Student: A lone phenylalanine lies among the leucines and arginines of a mostly helical site on FlgC, a flagellar biosynthesis protein from Sphingomonas. I have an 88-residue minibinder for that surface.

The target is: MIATNIALTGVQASVARINVSAQNVANANTTGETAKAVTAASAIGKTVNHAYQPIAIYQAAAAAGGVNAKPVPAVPGTQMRYDPESQDADADGNIEAPDVDLASEDVEQRKALFSFRANLSVLRTQDQMMGSLLDTRV

The starting binder is: SNVFFDKPVEPTDESVKKINEEAAKLKAEKGYLALQLTKRDKNGKPYVSTLWFDAKLLGTPGKAGKHADAFEKGFDEALAELEKAASQ

Structure prediction before any mutation:
């Protein structure tokens, strides 16, 4: 028996990618104060409104086969934008905004769902094959 | 069944936080995973439906196929509700 189910790791990686995309989509407009404003406030213990930091997935081959996927901060994850009307604007009129492209997130979700369903089909086939072998026993 | 889904909602910071907290709880207690399915309506407004399933059963010989079938059924139902929400 295989100690690690490679298709299950693919399911888990696809779930991680789909959930990361959903979180980025939900927070695409969660702007905040610039890094300069945040640093100055932190030095005096004042709290500030932080921009959402988008998430990316780091994926590597696992030693036992399959993949490990984990969320990591996207780099660069935010960008400075001129918006002097914002409540988050600094003295220069700048805010920090998440660098989220909704169309790219849609593509990533579709790709991840396709991979998820493919791995699920592999799991079904593996289980059916194993069940047939086990059914030849008392 | 160990597969079920939440009614589709427009995501907010709070709703995503609550889903993540519940996912951590159910993972610790029962080994469940949450799959957050997203679809945007024609105006670009996103909706999220959360599908819950038992990842341990997917990795269990003899049980994985039956649970995968239950998952596919729940997944199709969740997508149908998500499409309905995004079409309004």
């Amino acid at each position: 028996m295989i100690a690690t189910n490679i298709a299950l790791t693919g399911v888990q990686a696809s779930v991680a990618r789909i959930n990361v995309s959903a979180q980025n989509v939900a927070n695409a407009n969660t702007t905040g104060e610039t890094a300069k404003a945040v640093t100055a406030a932190s030095a005096i213990g004042k709290t500030v409104n932080h921009a959402y930091q988008p998430i990316a997935i780091y994926q590597a081959a696992a030693a036992a086969g399959g993949v490990n996927a984990k969320p990591v901060p996207a780099v660069p994850g935010t960008q400075m934008r001129y918006d002097p009307e914002s409540q988050d604007a600094d003295a220069d009129g700048n805010i920090e905004a998440p660098d989220v492209d909704l169309a790219s997130e849609d593509v990533e979700q579709r790709k991840a769902l396709f991979s998820f369903r493919a791995n699920l089909s592999v799991l079904r086939t593996q289980d059916q094959m194993m069940g047939s072998l086990l059914d030849t026993r008392v | 069944s160990n597969v079920f889904f939440d009614k589709p909602v427009e995501p907010t910071d709070e709703s995503v936080k609550k889903i993540n907290e519940e996912a951590a709880k159910l993972k610790a207690e029962k080994g469940y995973l949450a799959l957050q399915l997203t679809k945007r309506d024609k105006n670009g407004k996103p909706y999220v439906s959360t599908l819950w399933f038992d990842a341990k059963l997917l990795g269990t010989p003899g049980k994985a196929g039956k649970h995968a079938d239950a998952f596919e059924k729940g997944f199709d139902e969740a997508l149908a509700e998500l499409e309905k929400a995004a079409s309004q």

How do they fit together?

Tutor: That phenylalanine, target F116, meets the binder's third strand and third helix. The binder's second strand runs past target N19, and its first helix sits by target A26. All the structures and outcomes here are computed, not measured in a lab.

Student: The first trial is E72K. Binder E72, in helix 3, forms salt bridges with target R117 and R124. Is predicted binding stronger or weaker?

Tutor: Much weaker, so the starting design stays. The variant cannot be placed reliably on the target. A positive lysine facing arginines may be repelled, but that is an inference about this particular sequence, and it doesn't establish that glutamate is required.

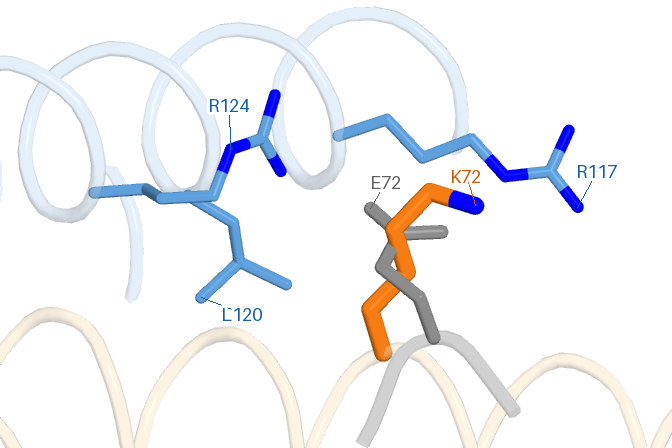
E72K near target R117, L120 and R124, with the old side chain gray, the new one orange and target residues blue. Dashes in these pictures mark polar contacts in a single prediction; a bond that most other predictions lack is treated as absent in the text.

Student: Binder L35, on strand 2, rests against target V15 and I18. Would L35Y be expected to help or hurt the interaction?

Tutor: Hurt, and badly, so leucine stays. No trustworthy arrangement of the complex emerges, leaving no new contacts to inspect. Tyrosine's larger ring and polar hydroxyl plausibly fit poorly in a hydrophobic space that accommodates leucine.

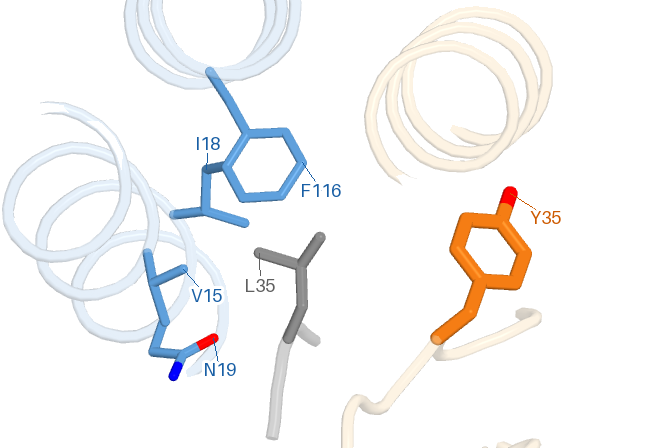
L35Y laid onto the earlier design's pose, beside target V15, I18, N19 and F116.

Student: In helix 1, binder D13 hydrogen-bonds to target T30. Does D13P tend to improve or spoil modelled binding?

Tutor: It tends to improve it, and this becomes the best design so far. Proline gives up the hydrogen bond and nestles against target A26 and N27. Its rigid ring often suits the start of a helix, which may help here. Elsewhere, binder N20 gains a hydrogen bond to target Q23 and binder L58 reaches target L8 and V11, while binder F71 loses touch with target F116 and L120.

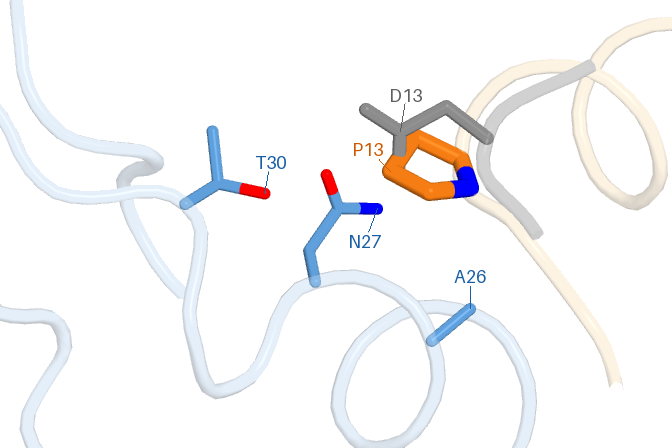
D13P with target A26, N27 and T30.

Student: Binder K63, in a loop, makes a backbone hydrogen bond to target D127. After K63R, is the binder predicted to attach better?

Tutor: No, about as before, and lysine stays. Arginine makes the same bond and carries the same charge. A contact made through the backbone probably depends little on the side chain.

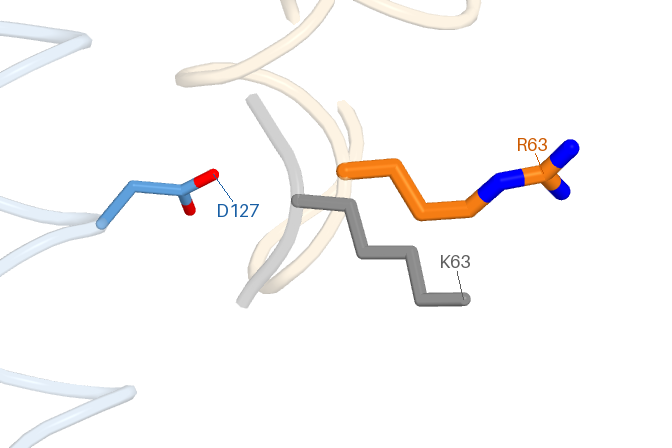
K63R beside target D127.

Student: In helix 3, binder F71 now lacks a consistent target contact, while F75 lies against target L113, F116 and R117. Is F71I+F75L positive, negative or null for predicted affinity?

Tutor: Positive, most likely, and both changes are carried forward. Binder I71 meets target F116 and L120, and L75 keeps the partners of the ring it replaces. The smaller aliphatic side chains may let the helix settle more comfortably around the target's phenylalanine. Because they arrive together, neither gets the credit alone. Binder L58 also loses its contact with target V11.

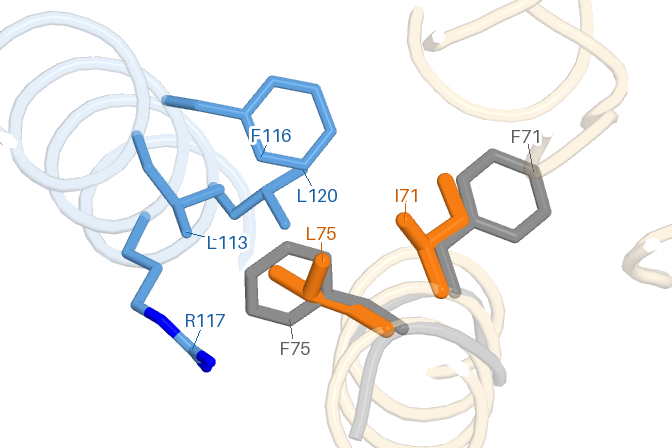
F71I+F75L with target L113, F116, R117 and L120.

Student: Binder Q36, on strand 2, touches target N19 and makes a backbone hydrogen bond to it, while loop residue T60 grazes target D127. Is Q36L+T60S computed to enhance affinity, reduce it or leave it alone?

Tutor: Leave it alone, so neither is kept. Binder L36 preserves the contacts with target N19 and adds A22, and S60 remains at the fringe of target D127. The extra hydrophobic contact apparently adds little.

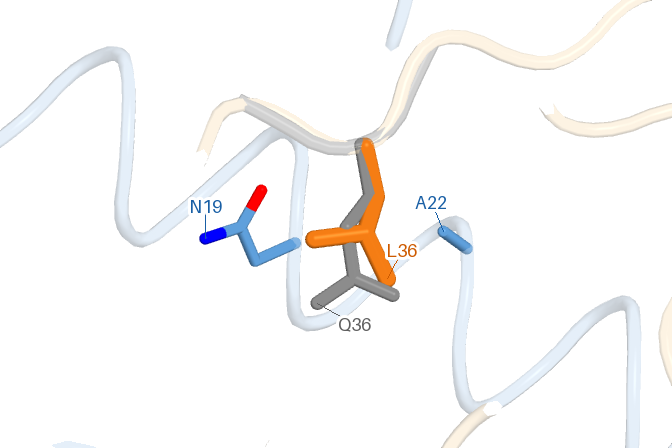
Q36L with target N19 and A22.

Student: Binder N20, in helix 1, has that hydrogen bond to target Q23. With N20L, is predicted binding stronger or weaker?

Tutor: Neither; about equal, and asparagine stays. Leucine's side chain cannot make the bond and only brushes target N19 and Q23. That suggests the bond contributes little, perhaps because water is an equally good partner for those amides.

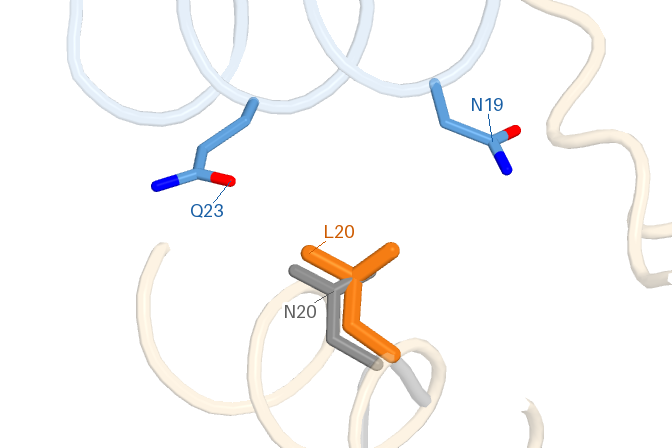
N20L near target N19 and Q23.

Student: In helix 3, binder D69 forms a salt bridge with target R124, and E72 pairs with target R117 and R124. Would D69N+E72K help or hurt the modelled interaction?

Tutor: Neither, really, and the pair is set aside. Binder N69 lies against target R124 and hydrogen-bonds to it, while K72 puts a positive charge near target R117. Recall how badly E72K fares in the starting design. Either D69N or the changes adopted since may cushion it, but the contacts don't settle which.

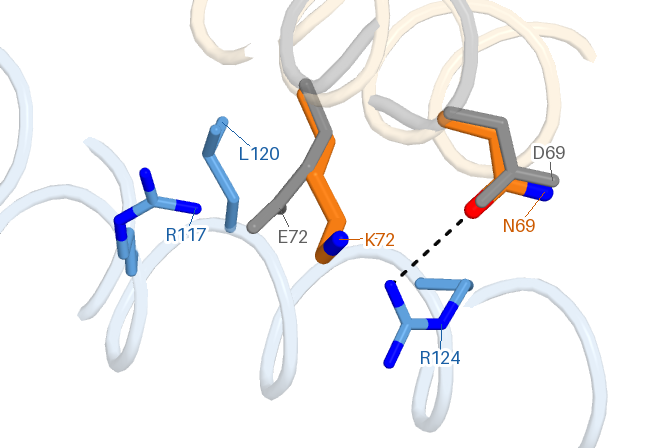
D69N+E72K with target R117, L120 and R124.

Student: Binder Q36 still contacts target N19, and D76, in helix 3, has a salt bridge to target R117. Does Q36K+D76Q tend to improve or spoil predicted binding?

Tutor: It seems to do neither, so nothing is carried forward. Binder K36 keeps the backbone bond and lies along target N19 and A22, much as leucine does. Binder Q76 hardly reaches target R117, and E72 loses its bridge to target R124. Those salt bridges appear dispensable in this setting.

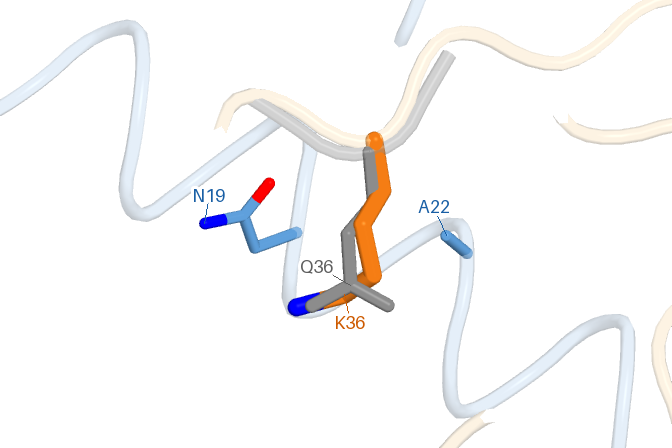
Q36K with target N19 and A22.

Student: What about Q36L alone, replacing the glutamine beside target N19? Is the binder expected to attach better?

Tutor: No, about as before, and glutamine remains. Leucine again holds the backbone bond and touches target N19 and A22. This makes it unlikely that T60S masks a benefit in the earlier pairing.

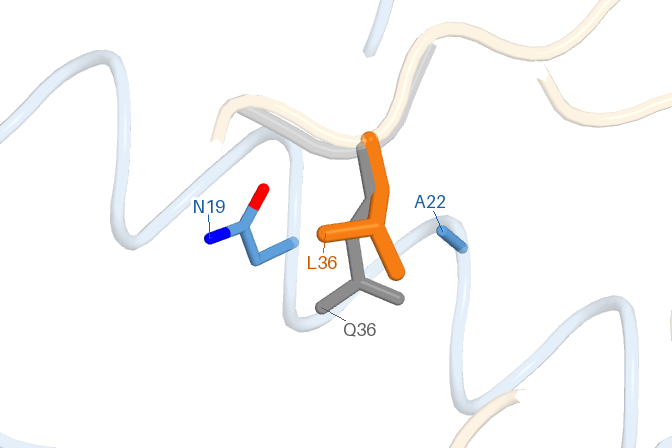
Q36L beside target N19 and A22.

Student: In the best design so far, binder K63 only skims target D127. How would you rate K63Q for predicted affinity: positive, negative or null?

Tutor: Null, most likely, and it is dropped. Glutamine's contact with target D127 is just as slight, so a positive charge at this loop position seems unnecessary. Binder T38 loses its contact with target A22 and its hydrogen bond to target Q109, without evident cost.

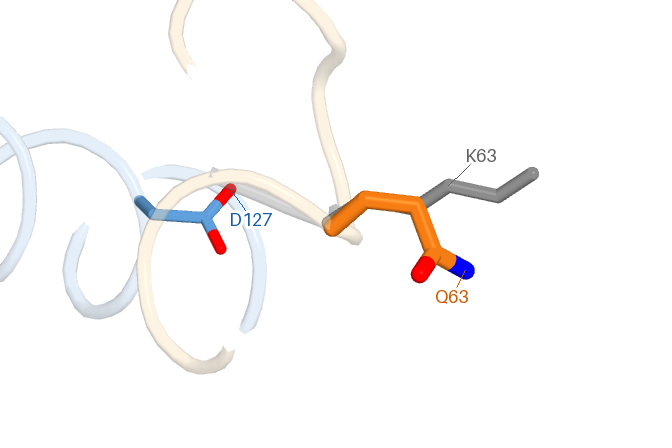
K63Q beside target D127.

Student: Binder L58, in helix 2, sits against target L8, L120 and L123, and L75 against target L113, F116 and R117. Is L58W+L75F affinity-enhancing, affinity-reducing or neutral in the predictions?

Tutor: Affinity-reducing, so both leucines stay. Binder W58 finds no lasting contact, and F75 touches target L113 and R117 but misses F116. Binder T38 again loses target A22 and Q109. Tryptophan may be too bulky for the cluster of target leucines, although the ring at position 75 could share the blame.

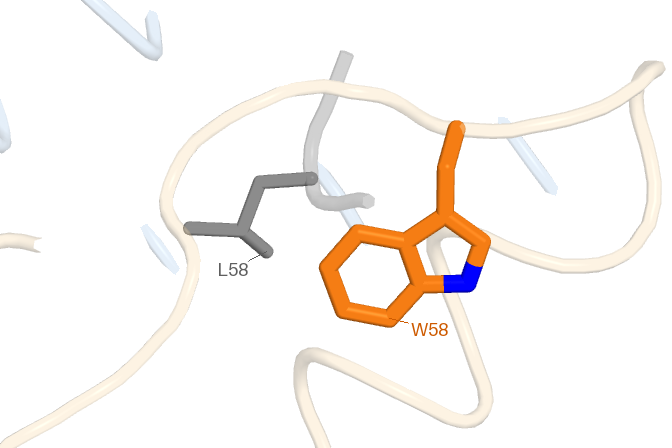
L58W, with the old binder laid onto the new pose and no target residue close enough to draw.

Student: Back to binder E72 and its salt bridges with target R117 and R124. Would E72A help or hurt the predicted interaction?

Tutor: Neither, really, and glutamate is retained. Alanine makes only glancing contact with target R117 and L120, while binder D69 now leans against target R124. With binder D69 and D76 available near the arginines, the acid at position 72 may be redundant.

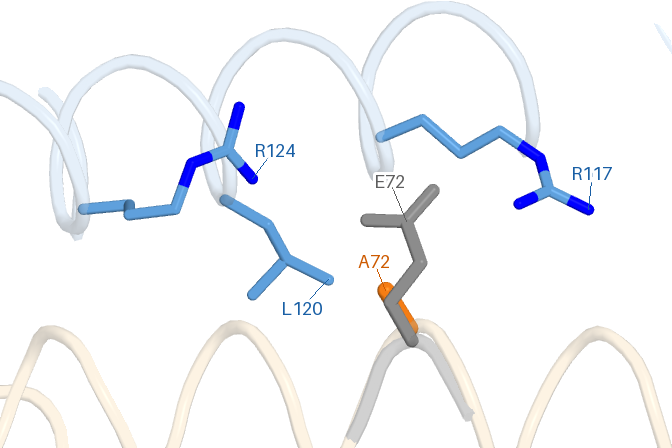
E72A with target R117, L120 and R124.

Student: Binder Q36 has its backbone bond to target N19, T60 grazes target D127, and H67, in helix 3, has no regular partner. Does Q36P+T60S+H67E tend to improve or spoil computed binding?

Tutor: It seems to do neither, and none is adopted. Proline, which has no backbone amide hydrogen, loses the bond but fits against target I18, N19 and A22. Binder S60 and E67 make no persistent contact, while L33 and F53 both pick up target V15. The added packing may offset the missing bond.

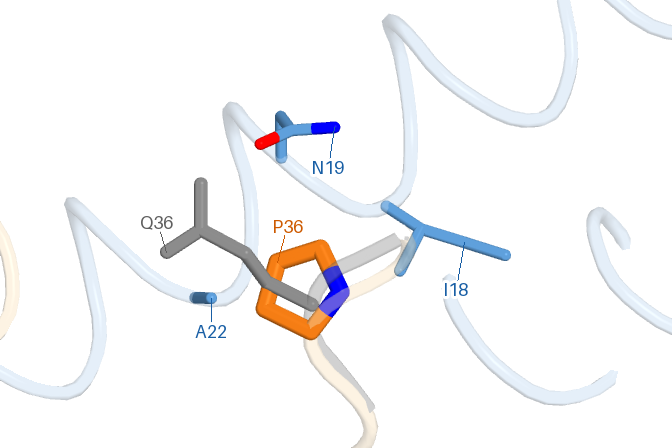
Q36P with target I18, N19 and A22.

Student: Binder A55, in helix 2, just reaches target L8, and L79, in helix 3, brushes target L113 and R117. After A55G+L79K, does the modelled binder attach better?

Tutor: No, about as before, so neither is kept. Glycine falls out of contact, and lysine lies against target L113 with its charge near target R117. Binder L58 gains target V11, and E72 gains target L120. Extra packing and charge repulsion may roughly cancel.

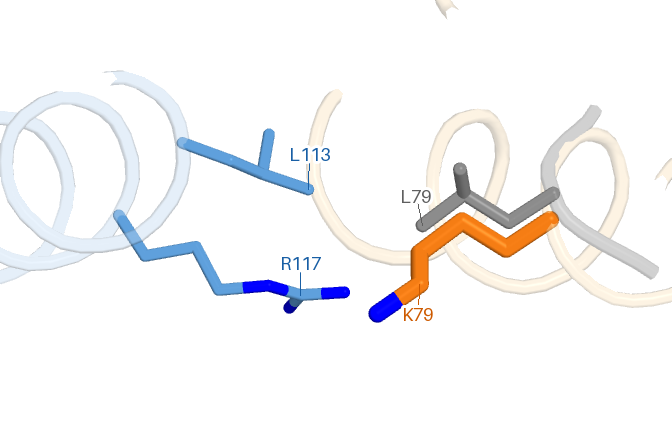
L79K near target L113 and R117.

Student: In the loop before helix 1, binder P11 rests on target A26 and T12 skims it. Binder A55 still only grazes target L8. Is P11L+T12Y+A55Y positive, negative or null for expected affinity?

Tutor: Positive, most likely, and all three enter the best design so far. Binder L11 spreads across target A22, V25 and A26, while Y12 stays marginal. Binder Y55 covers target L8, V11 and Q12 and hydrogen-bonds to the backbone of that L8. Contacts also form from binder P13 to target A26 and from binder F53 to target V15. Larger side chains probably bury more of this target helix, though no single change is isolated.

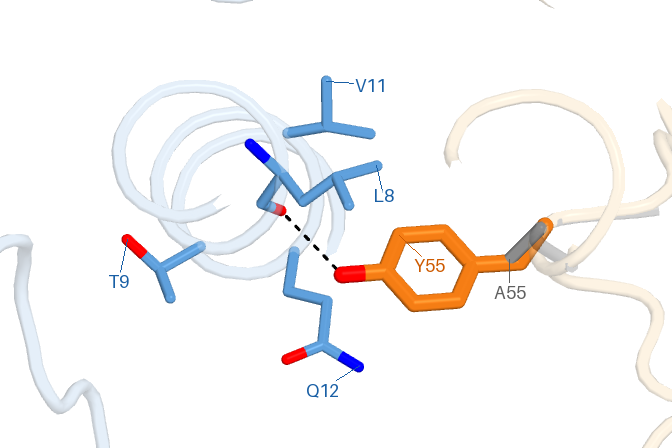
A55Y with target L8, T9, V11 and Q12.

Student: So binder L11 covers target A22, V25 and A26, whereas D54, on strand 3, has no settled contact. Is L11A+D54S predicted to be affinity-enhancing, affinity-reducing or neutral?

Tutor: Neutral, and L11 and D54 stay. Alanine scarcely reaches target A26, and serine remains out of contact. Binder Y55 loses its hydrogen bond and its contact with target V11. Neither those contacts nor the leucine's reach seems essential, so the previous gain may owe more to the remaining packing of Y55, though that is unproven.

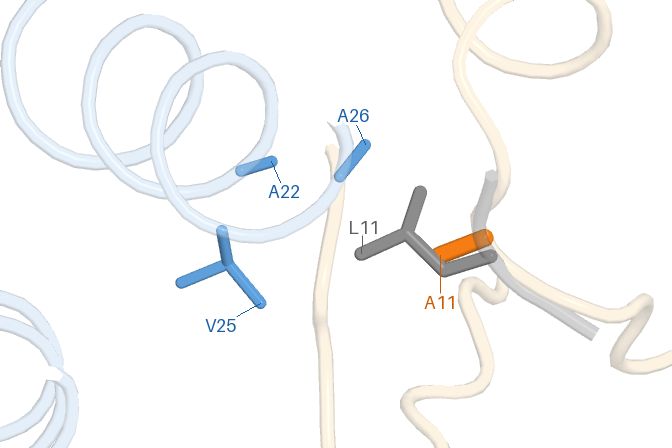
L11A with target A22, V25 and A26.

Student: Binder R40, on strand 2, touches target L102 and forms a salt bridge with target D106. Binder L58 meets target L120 and L123, and L75 meets target L113, F116 and R117. With R40F+L58I+L75R, is predicted binding stronger or weaker?

Tutor: Far weaker, and none is kept. The binder has no dependable placement, so any explanation is tentative. R40F removes a salt-bridging group, L58I reshapes a packed side chain, and L75R would push a positive charge into a hydrophobic patch beside target R117. Any or all could be responsible.

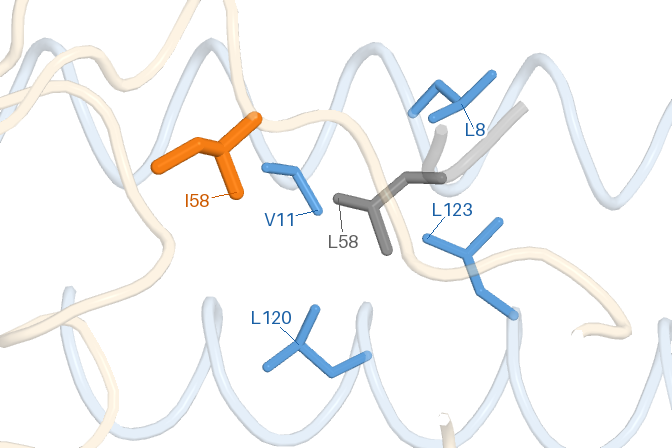
L58I laid onto the earlier design's pose, near target L8, V11, L120 and L123.

Student: Which design comes out best overall?

Tutor: The one carrying P11L+T12Y+D13P+A55Y+F71I+F75L. It ranks far above the start, and its interface is predicted with confidence.

Its sequence is: SNVFFDKPVELYPESVKKINEEAAKLKAEKGYLALQLTKRDKNGKPYVSTLWFDYKLLGTPGKAGKHADAIEKGLDEALAELEKAASQ

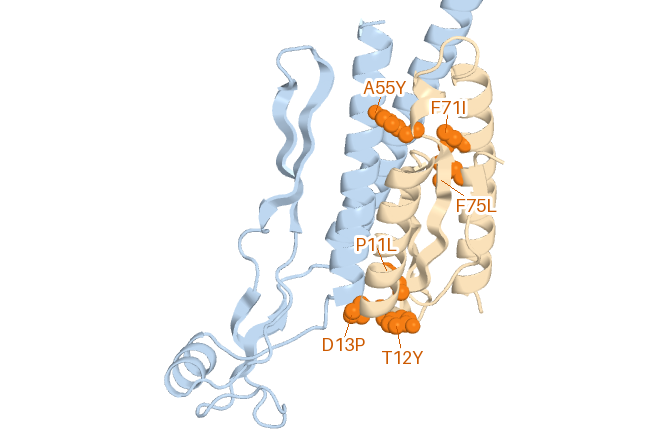
The whole final complex, with the target pale blue, the binder pale orange and side chains that differ from the start as orange spheres.

Student: What does this target want from a binder?

Tutor: The predictions favor medium-sized aliphatic side chains around target F116 and its hydrophobic neighbors: leucine at binder positions 35, 58 and 75, and isoleucine at 71. Along the target helix from L8 to N27, they favor proline at binder position 13 and, as a group, L11, Y12 and Y55, with Y55 supplying a broad aromatic contact.

Polar contacts surround this packing. The binder's second strand makes backbone bonds to target N19, the turn into helix 3 does so with target D127, and binder R40 pairs with target D106. Binder acids at 69, 72 and 76 face target R117 and R124, although each can be replaced in an improved design. Binder positions 20, 36, 60 and 63 also tolerate the changes tried.

The predictions argue against tyrosine at binder position 35, aromatic rings at 58 and 75 together, and the combination R40F+L58I+L75R. Lysine at 72 is a risk that depends on the surrounding sequence. Overall, they favor a close hydrophobic fit more than any individual salt bridge.